A binder for this site on CutA, an archaeal divalent-cation tolerance protein, has to cover helices and loops rich in charged side chains. These groups are comfortable in water, and burying them pays only if the binder replaces the hydrogen bonds they give up.

Target: MKCIILISTFSTLEEAKEISHDAINEKFAACANIVPVNSIYSWKNSIESSNEFLVIFKTTSSNISKLRDFISDRHGYDIPEIIDFELDNVNDSYLNWMIQSTL

Starting nanobody: EVQLVESGGRLVRTGGSLRLSCAASGFTFSDYSMGWFRQAPGKEREVVAAIGRRIGTTWHADFVKGRFTISRDNAKNTVYLQMNSLKPEDTAVYYCAATSGGYGALLQGKADYWGQGTQVTVSS

The predicted pose of the binder on its target:
Amino acid sequence: MKCIILISTFSTLEEAKEISHDAINEKFAACANIVPVNSIYSWKNSIESSNEFLVIFKTTSSNISKLRDFISDRHGYDIPEIIDFELDNVNDSYLNWMIQSTL
Amino acid sequence: EVQLVESGGRLVRTGGSLRLSCAASGFTFSDYSMGWFRQAPGKEREVVAAIGRRIGTTWHADFVKGRFTISRDNAKNTVYLQMNSLKPEDTAVYYCAATSGGYGALLQGKADYWGQGTQVTVSS
């Protein structure tokens, strides 16, 4: 079993908190860290800037598909950022906690 | 032309049940999240329930949780609201709504398309 990080950004803290709470309650993720960010991107031939909330979801390979689908269904953006990657190493006590929290 | 057409609203007694339907046309239904809103006289329109496009994840407002159930049938381009244990406070015009992407926009009161509404009246 591998640990997976999924990253998504949300327009408001309230949305980020609600989605994180529900993902953990449904055991799709063990933890969610919410980070305010300033996003810089290209749109209509202009560089734009906005304040967003990046959420780092910590989950397992067995739950990642459920987490992706949940966030995709719930997300407020038309084209949301939903990106995940495997972790090479997680210390044993935290790994065990993550597995137990998502059973 | 996009159309959302609600039906099934009527007068029912307190404690009764009712199922609302919303038939959608003019867009690829399976690409849209759907929701139900309600508006009582003199009150702001409020989101009641929402359902996602990909796997049908549902959300229900606390004031209807356990009593109302949203569902969808993509083969029929239809979203439903099953309403049980109705109370006089549920009296309102109920609106179907659609948004592209996830249903998060509906929870913020935003939608790409709105229906005309169907009246639900719950009597003592």
């Amino acid at each position: 079993m591998k640990c997976i990080i999924l990253i998504s950004t949300f327009s408001t803290l309230e949305e980020a908190k609600e989605i994180s709470h529900d993902a953990i309650n449904e055991k799709f993720a063990a933890c969610a860290n919410i980070v305010p960010v300033n996003s810089i991107y290209s749109w209509k031939n202009s560089i734009e800037s906005s304040n967003e909330f990046l959420v780092i979801f910590k989950t397992t390979s067995s739950n990642i598909s459920k987490l992706r689908d949940f966030i995709s269904d719930r997300h407020g953006y038309d084209i949301p950022e939903i990106i995940d990657f495997e972790l090479d190493n997680v210390n044993d006590s935290y790994l065990n906690w993550m597995i137990q929290s998502t059973l | 032309e996009v159309q959302l057409v609600e039906s099934g609203g009527r007068l029912v007694r307190t404690g009764g049940s009712l199922r609302l339907s919303c038939a959608a046309s003019g867009f690829t239904f399976s690409d849209y999240s759907m929701g139900w809103f309600r508006q009582a006289p003199g009150k702001e329109r409020e989101v009641v329930a929402a359902i996602g496009r990909r796997i049908g994840t549902t959300w229900h407002a606390d004031f209807v949780k356990g009593r109302f159930t949203i569902s969808r049938d993509n083969a029929k381009n239809t979203v439903y609201l099953q309403m049980n244990s109705l109370k006089p406070e549920d009296t309102a015009v109920y609106y179907c709504a659609a948004t592209s992407g996830g249903y998060g926009a509906l929870l913020q009161g935003k939608a790409d398309y709105w229906g005309q509404g169907t009246q639900v009246t719950v009597s003592s």

All structures and outcomes here are computed, not measured. Numbering is sequential along each chain, with no antibody scheme, and every substitution is in the binder.

At the start, the CDR2 backbone from Arg53 to Thr57 hydrogen-bonds to target Asp73. In CDR3, Tyr103 and Gly104 pair with the backbone of target Asp73 and Arg74, while Ser100 bonds to target Asp78.

## Variant 1: Gly102 and Gly104

Valine in place of Gly102 with alanine in place of Gly104 is predicted to lose heavily on binding against the starting design, our first incumbent. Both glycines lie against the target near Arg74, and the variant finds no reliable pose. Crowding at either position could be responsible.

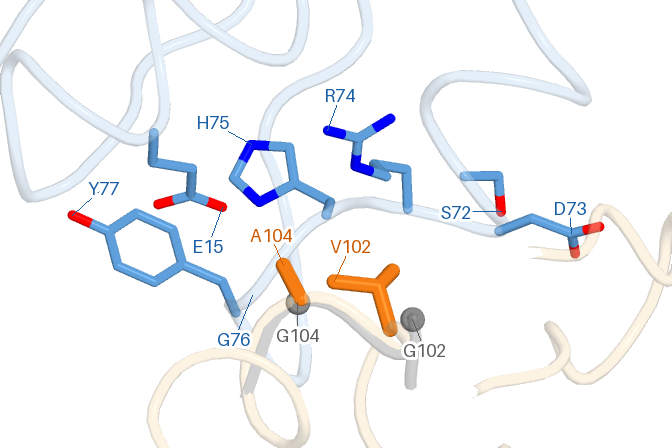
Val102 and Ala104 overlaid on the earlier pose near target Asp73 and Arg74, with old residues gray, new side chains orange and target residues blue. The close-ups each come from a single predicted structure, whose polar contacts are dashed; the discussion ignores those that don't recur across predictions.

## Variant 2: Ile55

With leucine in place of Ile55, predicted affinity stays about level. Leucine keeps the packing against target Asp69 and the backbone bond to Asp73, and also reaches Phe70. The added contact brings no clear advantage, so isoleucine stays.

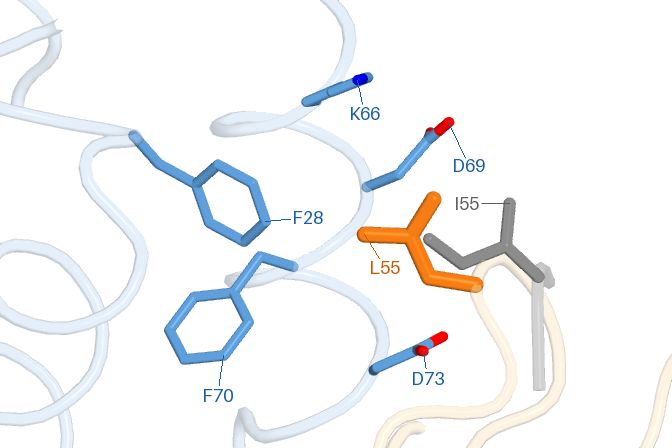
Leucine in place of Ile55, beside target Asp69, Phe70 and Asp73.

## Variant 3: Gly102 and Gly104

Histidine in place of Gly102 with leucine in place of Gly104 is a large regression in modelled binding. Again no dependable complex forms, plausibly because this bulk obstructs the backbone's approach to target Arg74.

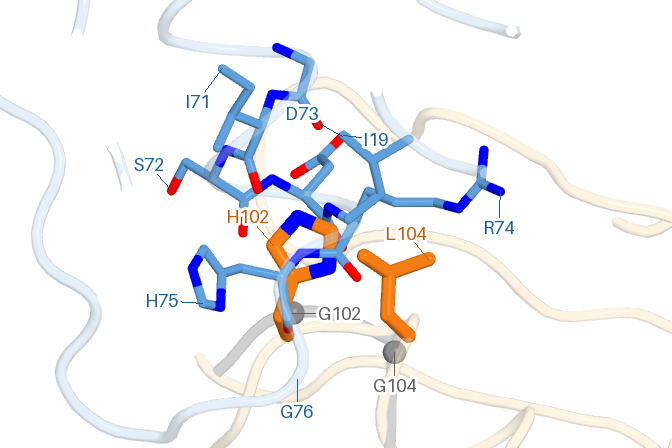
His102 and Leu104 overlaid on the earlier pose, near target Arg74 and His75.

## Variant 4: Ile55

The variant with lysine in place of Ile55 outperforms the incumbent in predicted binding and replaces it. Lysine rests against target Asp73 as well as Asp69, and the pose shifts. Binder Arg53 trades its backbone bond to Asp73 for a salt bridge with target Asp78, whose backbone now bonds to binder Arg54. Positive charge probably suits this acidic patch, though the lysine forms no salt bridge here.

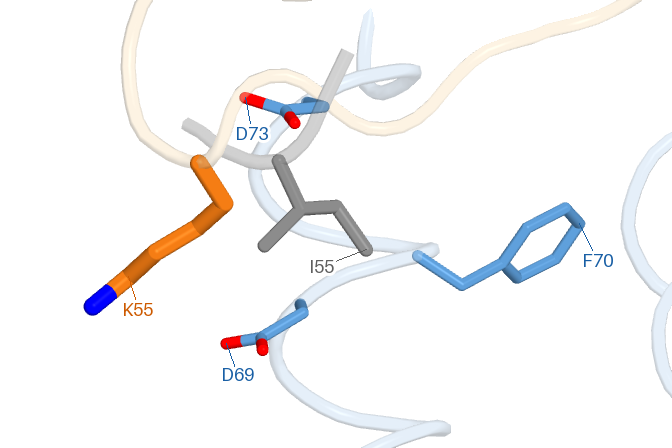
Lysine in place of Ile55, beside target Asp69, Phe70 and Asp73.

## Variant 5: Leu107

Modelling suggests that, with aspartate in place of Leu107, the binder loses affinity. Leucine leans on target Arg74, and the variant cannot be placed reliably. Although aspartate could pair with arginine, nonpolar packing seems more useful here.

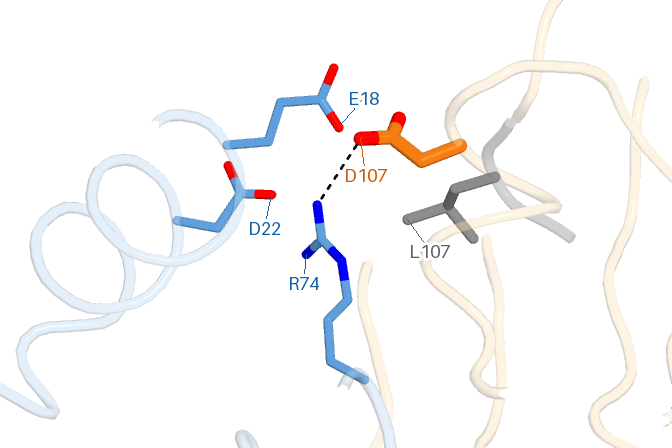
Aspartate in place of Leu107, near target Glu18, Asp22 and Arg74.

## Variant 6: Tyr103

Lysine in place of Tyr103 renders the binder far less sticky in the model. Tyrosine lies against target Asp73 and Arg74, whereas lysine yields no convincing pose. A flexible cation is presumably a poor stand-in for a ring beside arginine.

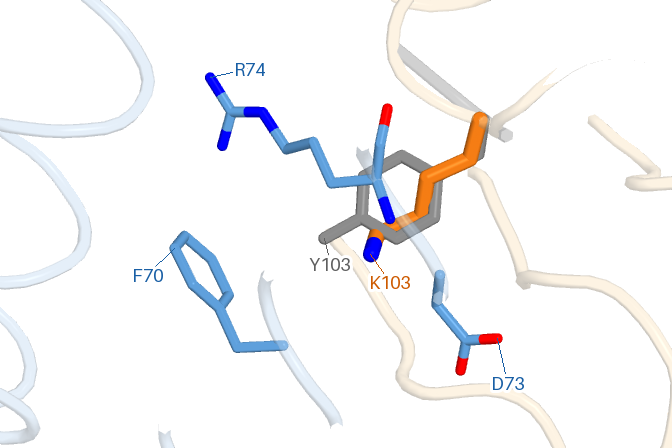
Lys103 overlaid on the earlier pose, near target Phe70, Asp73 and Arg74.

## Variant 7: Gly52

Against the incumbent, aspartate in place of Gly52 is expected to lose badly on binding. Glycine only grazes target Asp73, and the variant has no settled pose. Both crowding and charge repulsion may contribute.

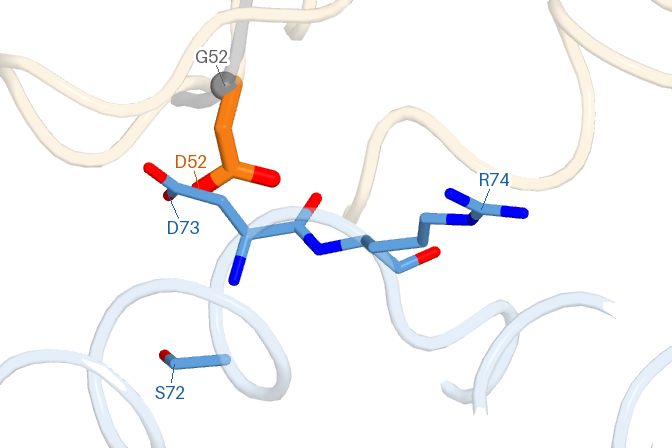
Asp52 overlaid on the earlier pose, near target Ser72, Asp73 and Arg74.

## Variant 8: Gln108

With arginine in place of Gln108, predicted affinity improves, and the substitution is kept. Glutamine's hydrogen bond to target Glu18 disappears, and arginine merely brushes Glu15 and Glu18. Elsewhere, binder Lys55 gains a salt bridge with target Asp69. That bridge, or longer-range attraction to the glutamates, may explain the gain.

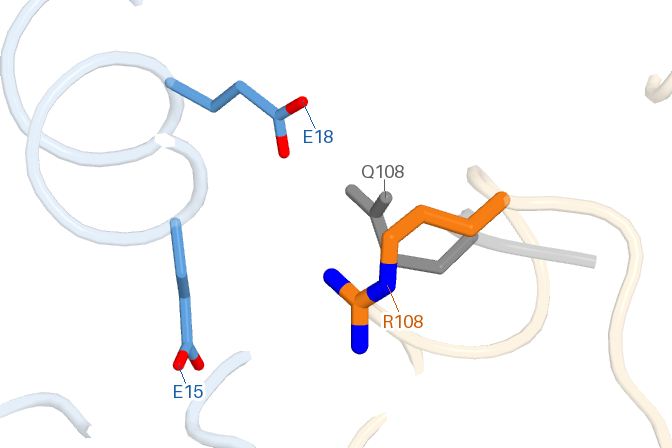
Arginine in place of Gln108, near target Glu15 and Glu18.

## Variant 9: Gly52, Gly102 and Leu107

Glutamine in place of Gly52, serine in place of Gly102 and tyrosine in place of Leu107 amount to a severe regression in computed binding. All add bulk near target Asp73 or Arg74, but the lack of a credible pose cannot be assigned to any one.

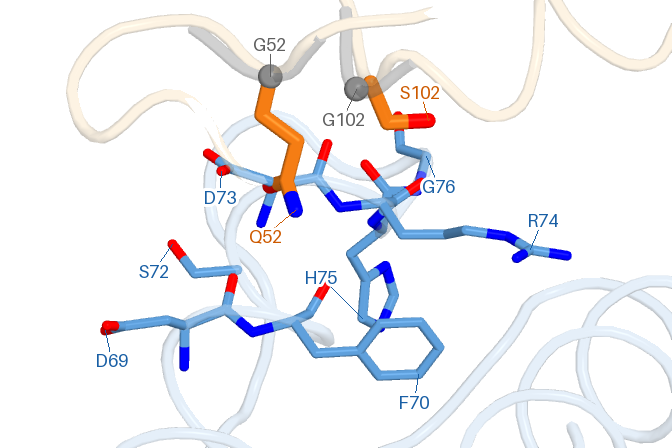
Gln52 and Ser102 overlaid on the earlier pose, near target Asp73, Arg74 and His75.

## Variant 10: Lys55 and Gly104

The variant with asparagine in place of Lys55 and glutamine in place of Gly104 greatly underperforms the incumbent in predicted binding. Its placement is uncertain. Removing the bridge to target Asp69 and adding a long side chain beside Arg74 could both hurt.

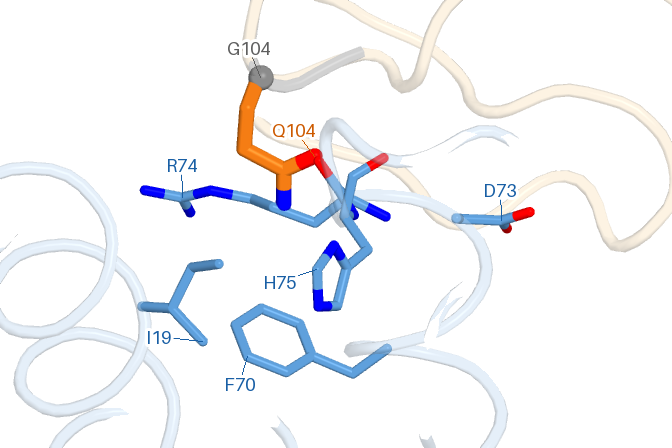
Gln104 overlaid on the earlier pose, near target Ile19 and Arg74.

## Variant 11: Arg54, Thr57 and Leu107

With methionine in place of Arg54, aspartate in place of Thr57 and threonine in place of Leu107, modelling suggests a large loss of affinity. The old residues engage target Asp73, Arg74 and Asp78; the new ones give no trustworthy pose. An acid where threonine bonds to Asp73 is one suspect among several.

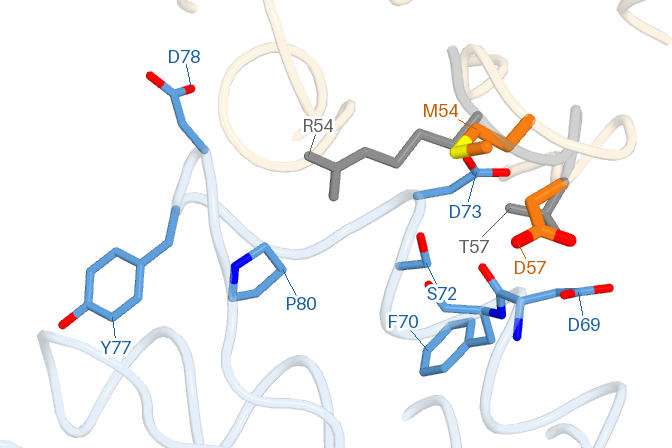
Met54 and Asp57 overlaid on the earlier pose, near target Asp69, Asp73 and Asp78.

## Variant 12: Lys55

Leucine in place of Lys55 makes the modelled binder much less sticky. It removes the charge that pairs with target Asp69, and no reliable pose remains. Leucine is tolerated in variant 2, so this incumbent may have come to depend on the lysine.

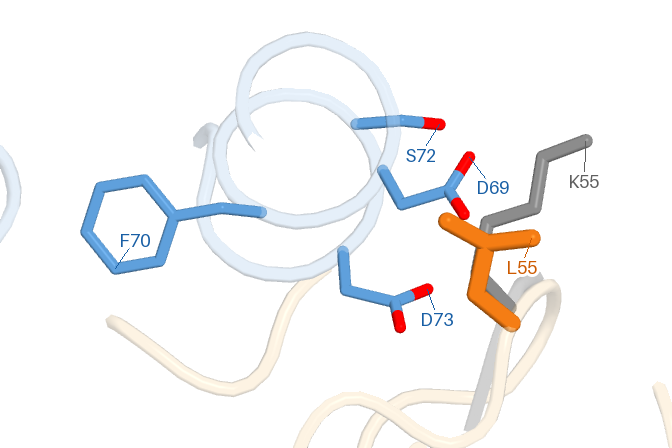
Leu55 overlaid on the earlier pose, near target Asp69, Phe70 and Asp73.

## Variant 13: Tyr103

Valine in place of Tyr103 is predicted to lose by a wide margin on binding. As with lysine, the complex is poorly defined. Short, branched valine probably cannot cover target Asp73 and Arg74 as the ring does.

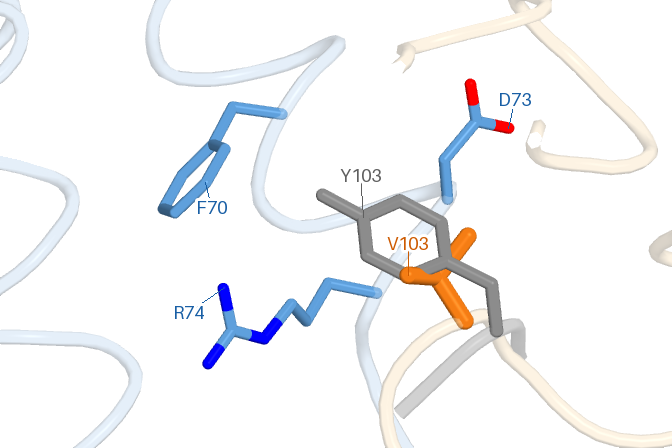
Val103 overlaid on the earlier pose, near target Phe70, Asp73 and Arg74.

## Variant 14: Lys55 and Gly104

With leucine in place of Lys55 and asparagine in place of Gly104, computed affinity improves, and both are carried forward. Asparagine preserves the backbone pairing with target Arg74, packs against that residue, and adds hydrogen bonds to its backbone and to target Glu15. The pose shifts: leucine meets target Asp69 and Phe70 without the salt bridge, and binder Arg53 bonds to target Ser72 and Asp73. Since leucine alone fares badly on the same incumbent, asparagine makes the difference in this pair.

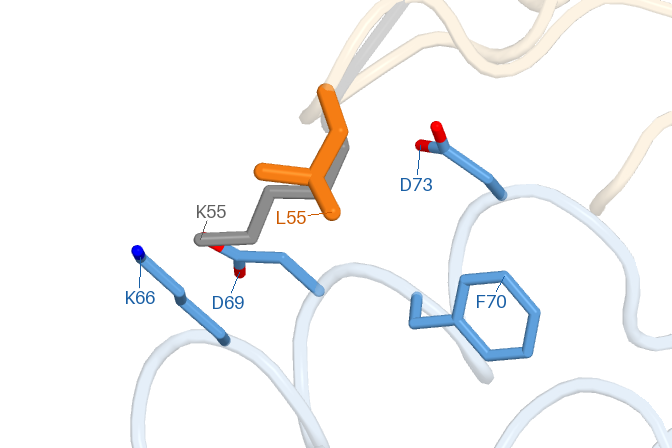
Leucine in place of Lys55 near target Asp69 and Phe70, with the old binder overlaid on the new pose.

## Variant 15: Arg54, Lys110 and Asp112

Lysine in place of Arg54, glutamate in place of Lys110 and asparagine in place of Asp112 bring an improvement in predicted binding, making a new incumbent. Lys54 keeps arginine's contacts with target Asp69 and Asp73, and position 110 has no lasting contact either way. Asn112 removes a negative charge near target Asp78, so reduced repulsion is a plausible cause, though it is not tested alone.

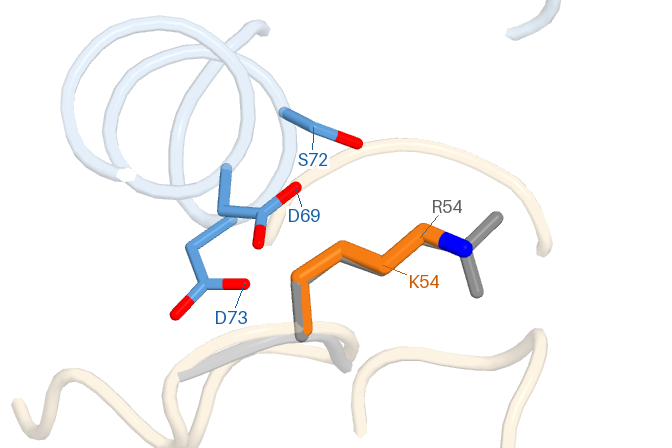
Lysine in place of Arg54, beside target Asp69, Ser72 and Asp73.

## Variant 16: Asn104

The variant with glutamine in place of Asn104 falls far short of the incumbent in modelled binding. Packing and backbone pairing survive, but the side-chain hydrogen bonds to target Glu15 and the Arg74 backbone vanish. The extra methylene apparently carries the amide out of register.

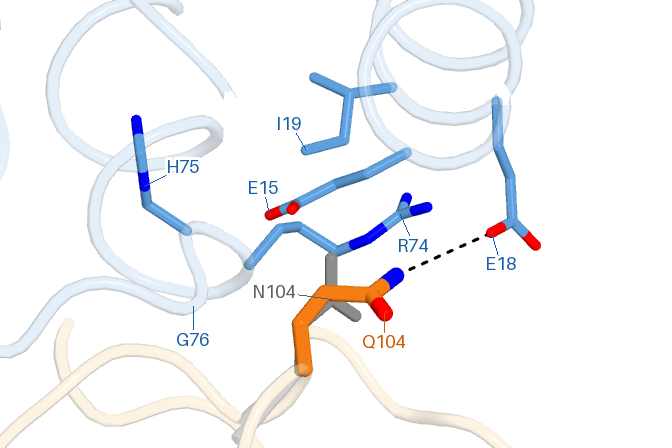
Glutamine in place of Asn104, beside target Glu15 and Arg74.

## Variant 17: Gly52 and Gly101

Modelling suggests that alanine in place of Gly52 with lysine in place of Gly101 costs a great deal of affinity. Glancing contacts become packing, alanine against target Asp73 and lysine against Tyr77 and Asp78, and CDR2 gains salt bridges. Yet binder Arg53, Gly56 and Thr57 lose their backbone bonds to Asp73. The new methyl may pry that loop away, although the lysine could share the blame.

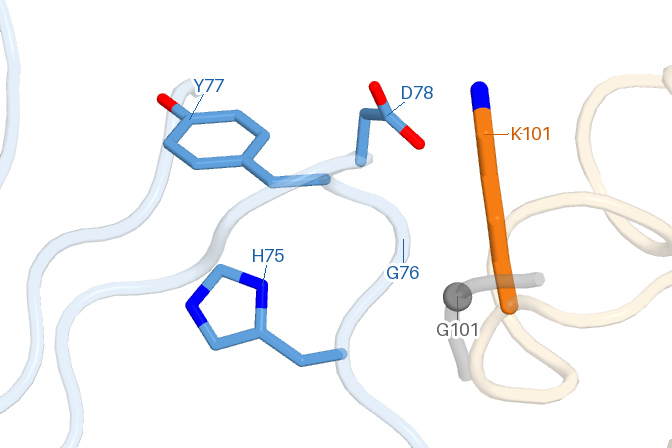
Lysine in place of Gly101, beside target Tyr77 and Asp78.

## Variant 18: Ser33 and Thr57

Leucine in place of Ser33, in CDR1, with tryptophan in place of Thr57 leaves the binder far less sticky in the prediction. Serine skims target Asp73 and threonine hydrogen-bonds to it. Their larger replacements give no clear pose, perhaps for lack of room.

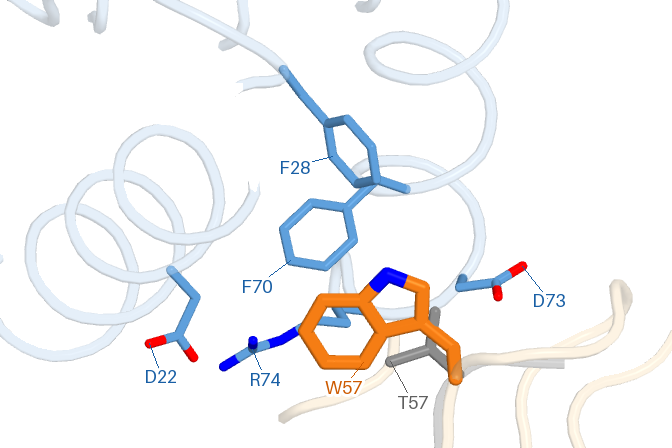
Trp57 overlaid on the earlier pose, near target Phe70, Asp73 and Arg74.

## Variant 19: Gly52, Gly102 and Asn104

Isoleucine in place of Gly52, glutamine in place of Gly102 and aspartate in place of Asn104 are expected to lose heavily on binding. The incumbent's Gly102 pairs with the backbone of target His75, whereas this variant cannot be positioned with confidence. Bulk at either glycine, or an acid facing target Glu15, could explain it.

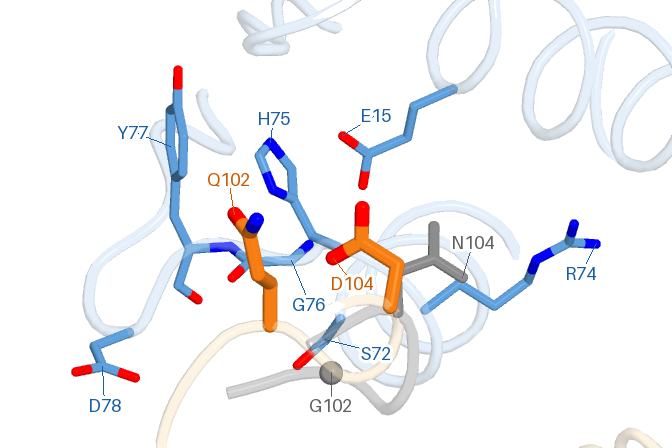
Gln102 and Asp104 overlaid on the earlier pose, near target Glu15, Arg74 and His75.

## What the site favors

The best design is variant 15, predicted to bind far better than the start. It carries the new residues Lys54, Leu55, Asn104, Arg108, Glu110 and Asn112.

Final nanobody: EVQLVESGGRLVRTGGSLRLSCAASGFTFSDYSMGWFRQAPGKEREVVAAIGRKLGTTWHADFVKGRFTISRDNAKNTVYLQMNSLKPEDTAVYYCAATSGGYNALLRGEANYWGQGTQVTVSS

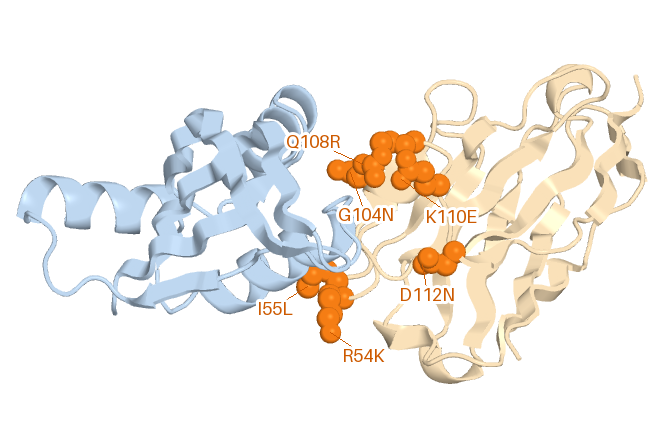
The final complex, with the target pale blue, the binder pale orange and side chains that differ from the start as orange spheres.

The predictions favor a binder whose CDR2 backbone, from 53 to 57, cradles target Asp73 with help from the Thr57 hydroxyl, while CDR3 residues 102 to 104 pair with the target backbone from Asp73 to His75. Around target Arg74, they favor the tyrosine ring at binder position 103, nonpolar leucine at 107 and asparagine's short amide at 104, which also reaches target Glu15. Binder position 55 depends on context: lysine does best alongside Gly104, while leucine works with Asn104. Near the target's acids, arginine is favored at 108, and possibly a neutral residue at 112.

The models argue against acids at binder positions 52 and 107, and against a longer amide at 104. Glycine looks safest at 52 and 102, although 102 is never changed alone. Above all, extra packing and salt bridges appear a poor trade for the backbone hydrogen bonds around target Asp73.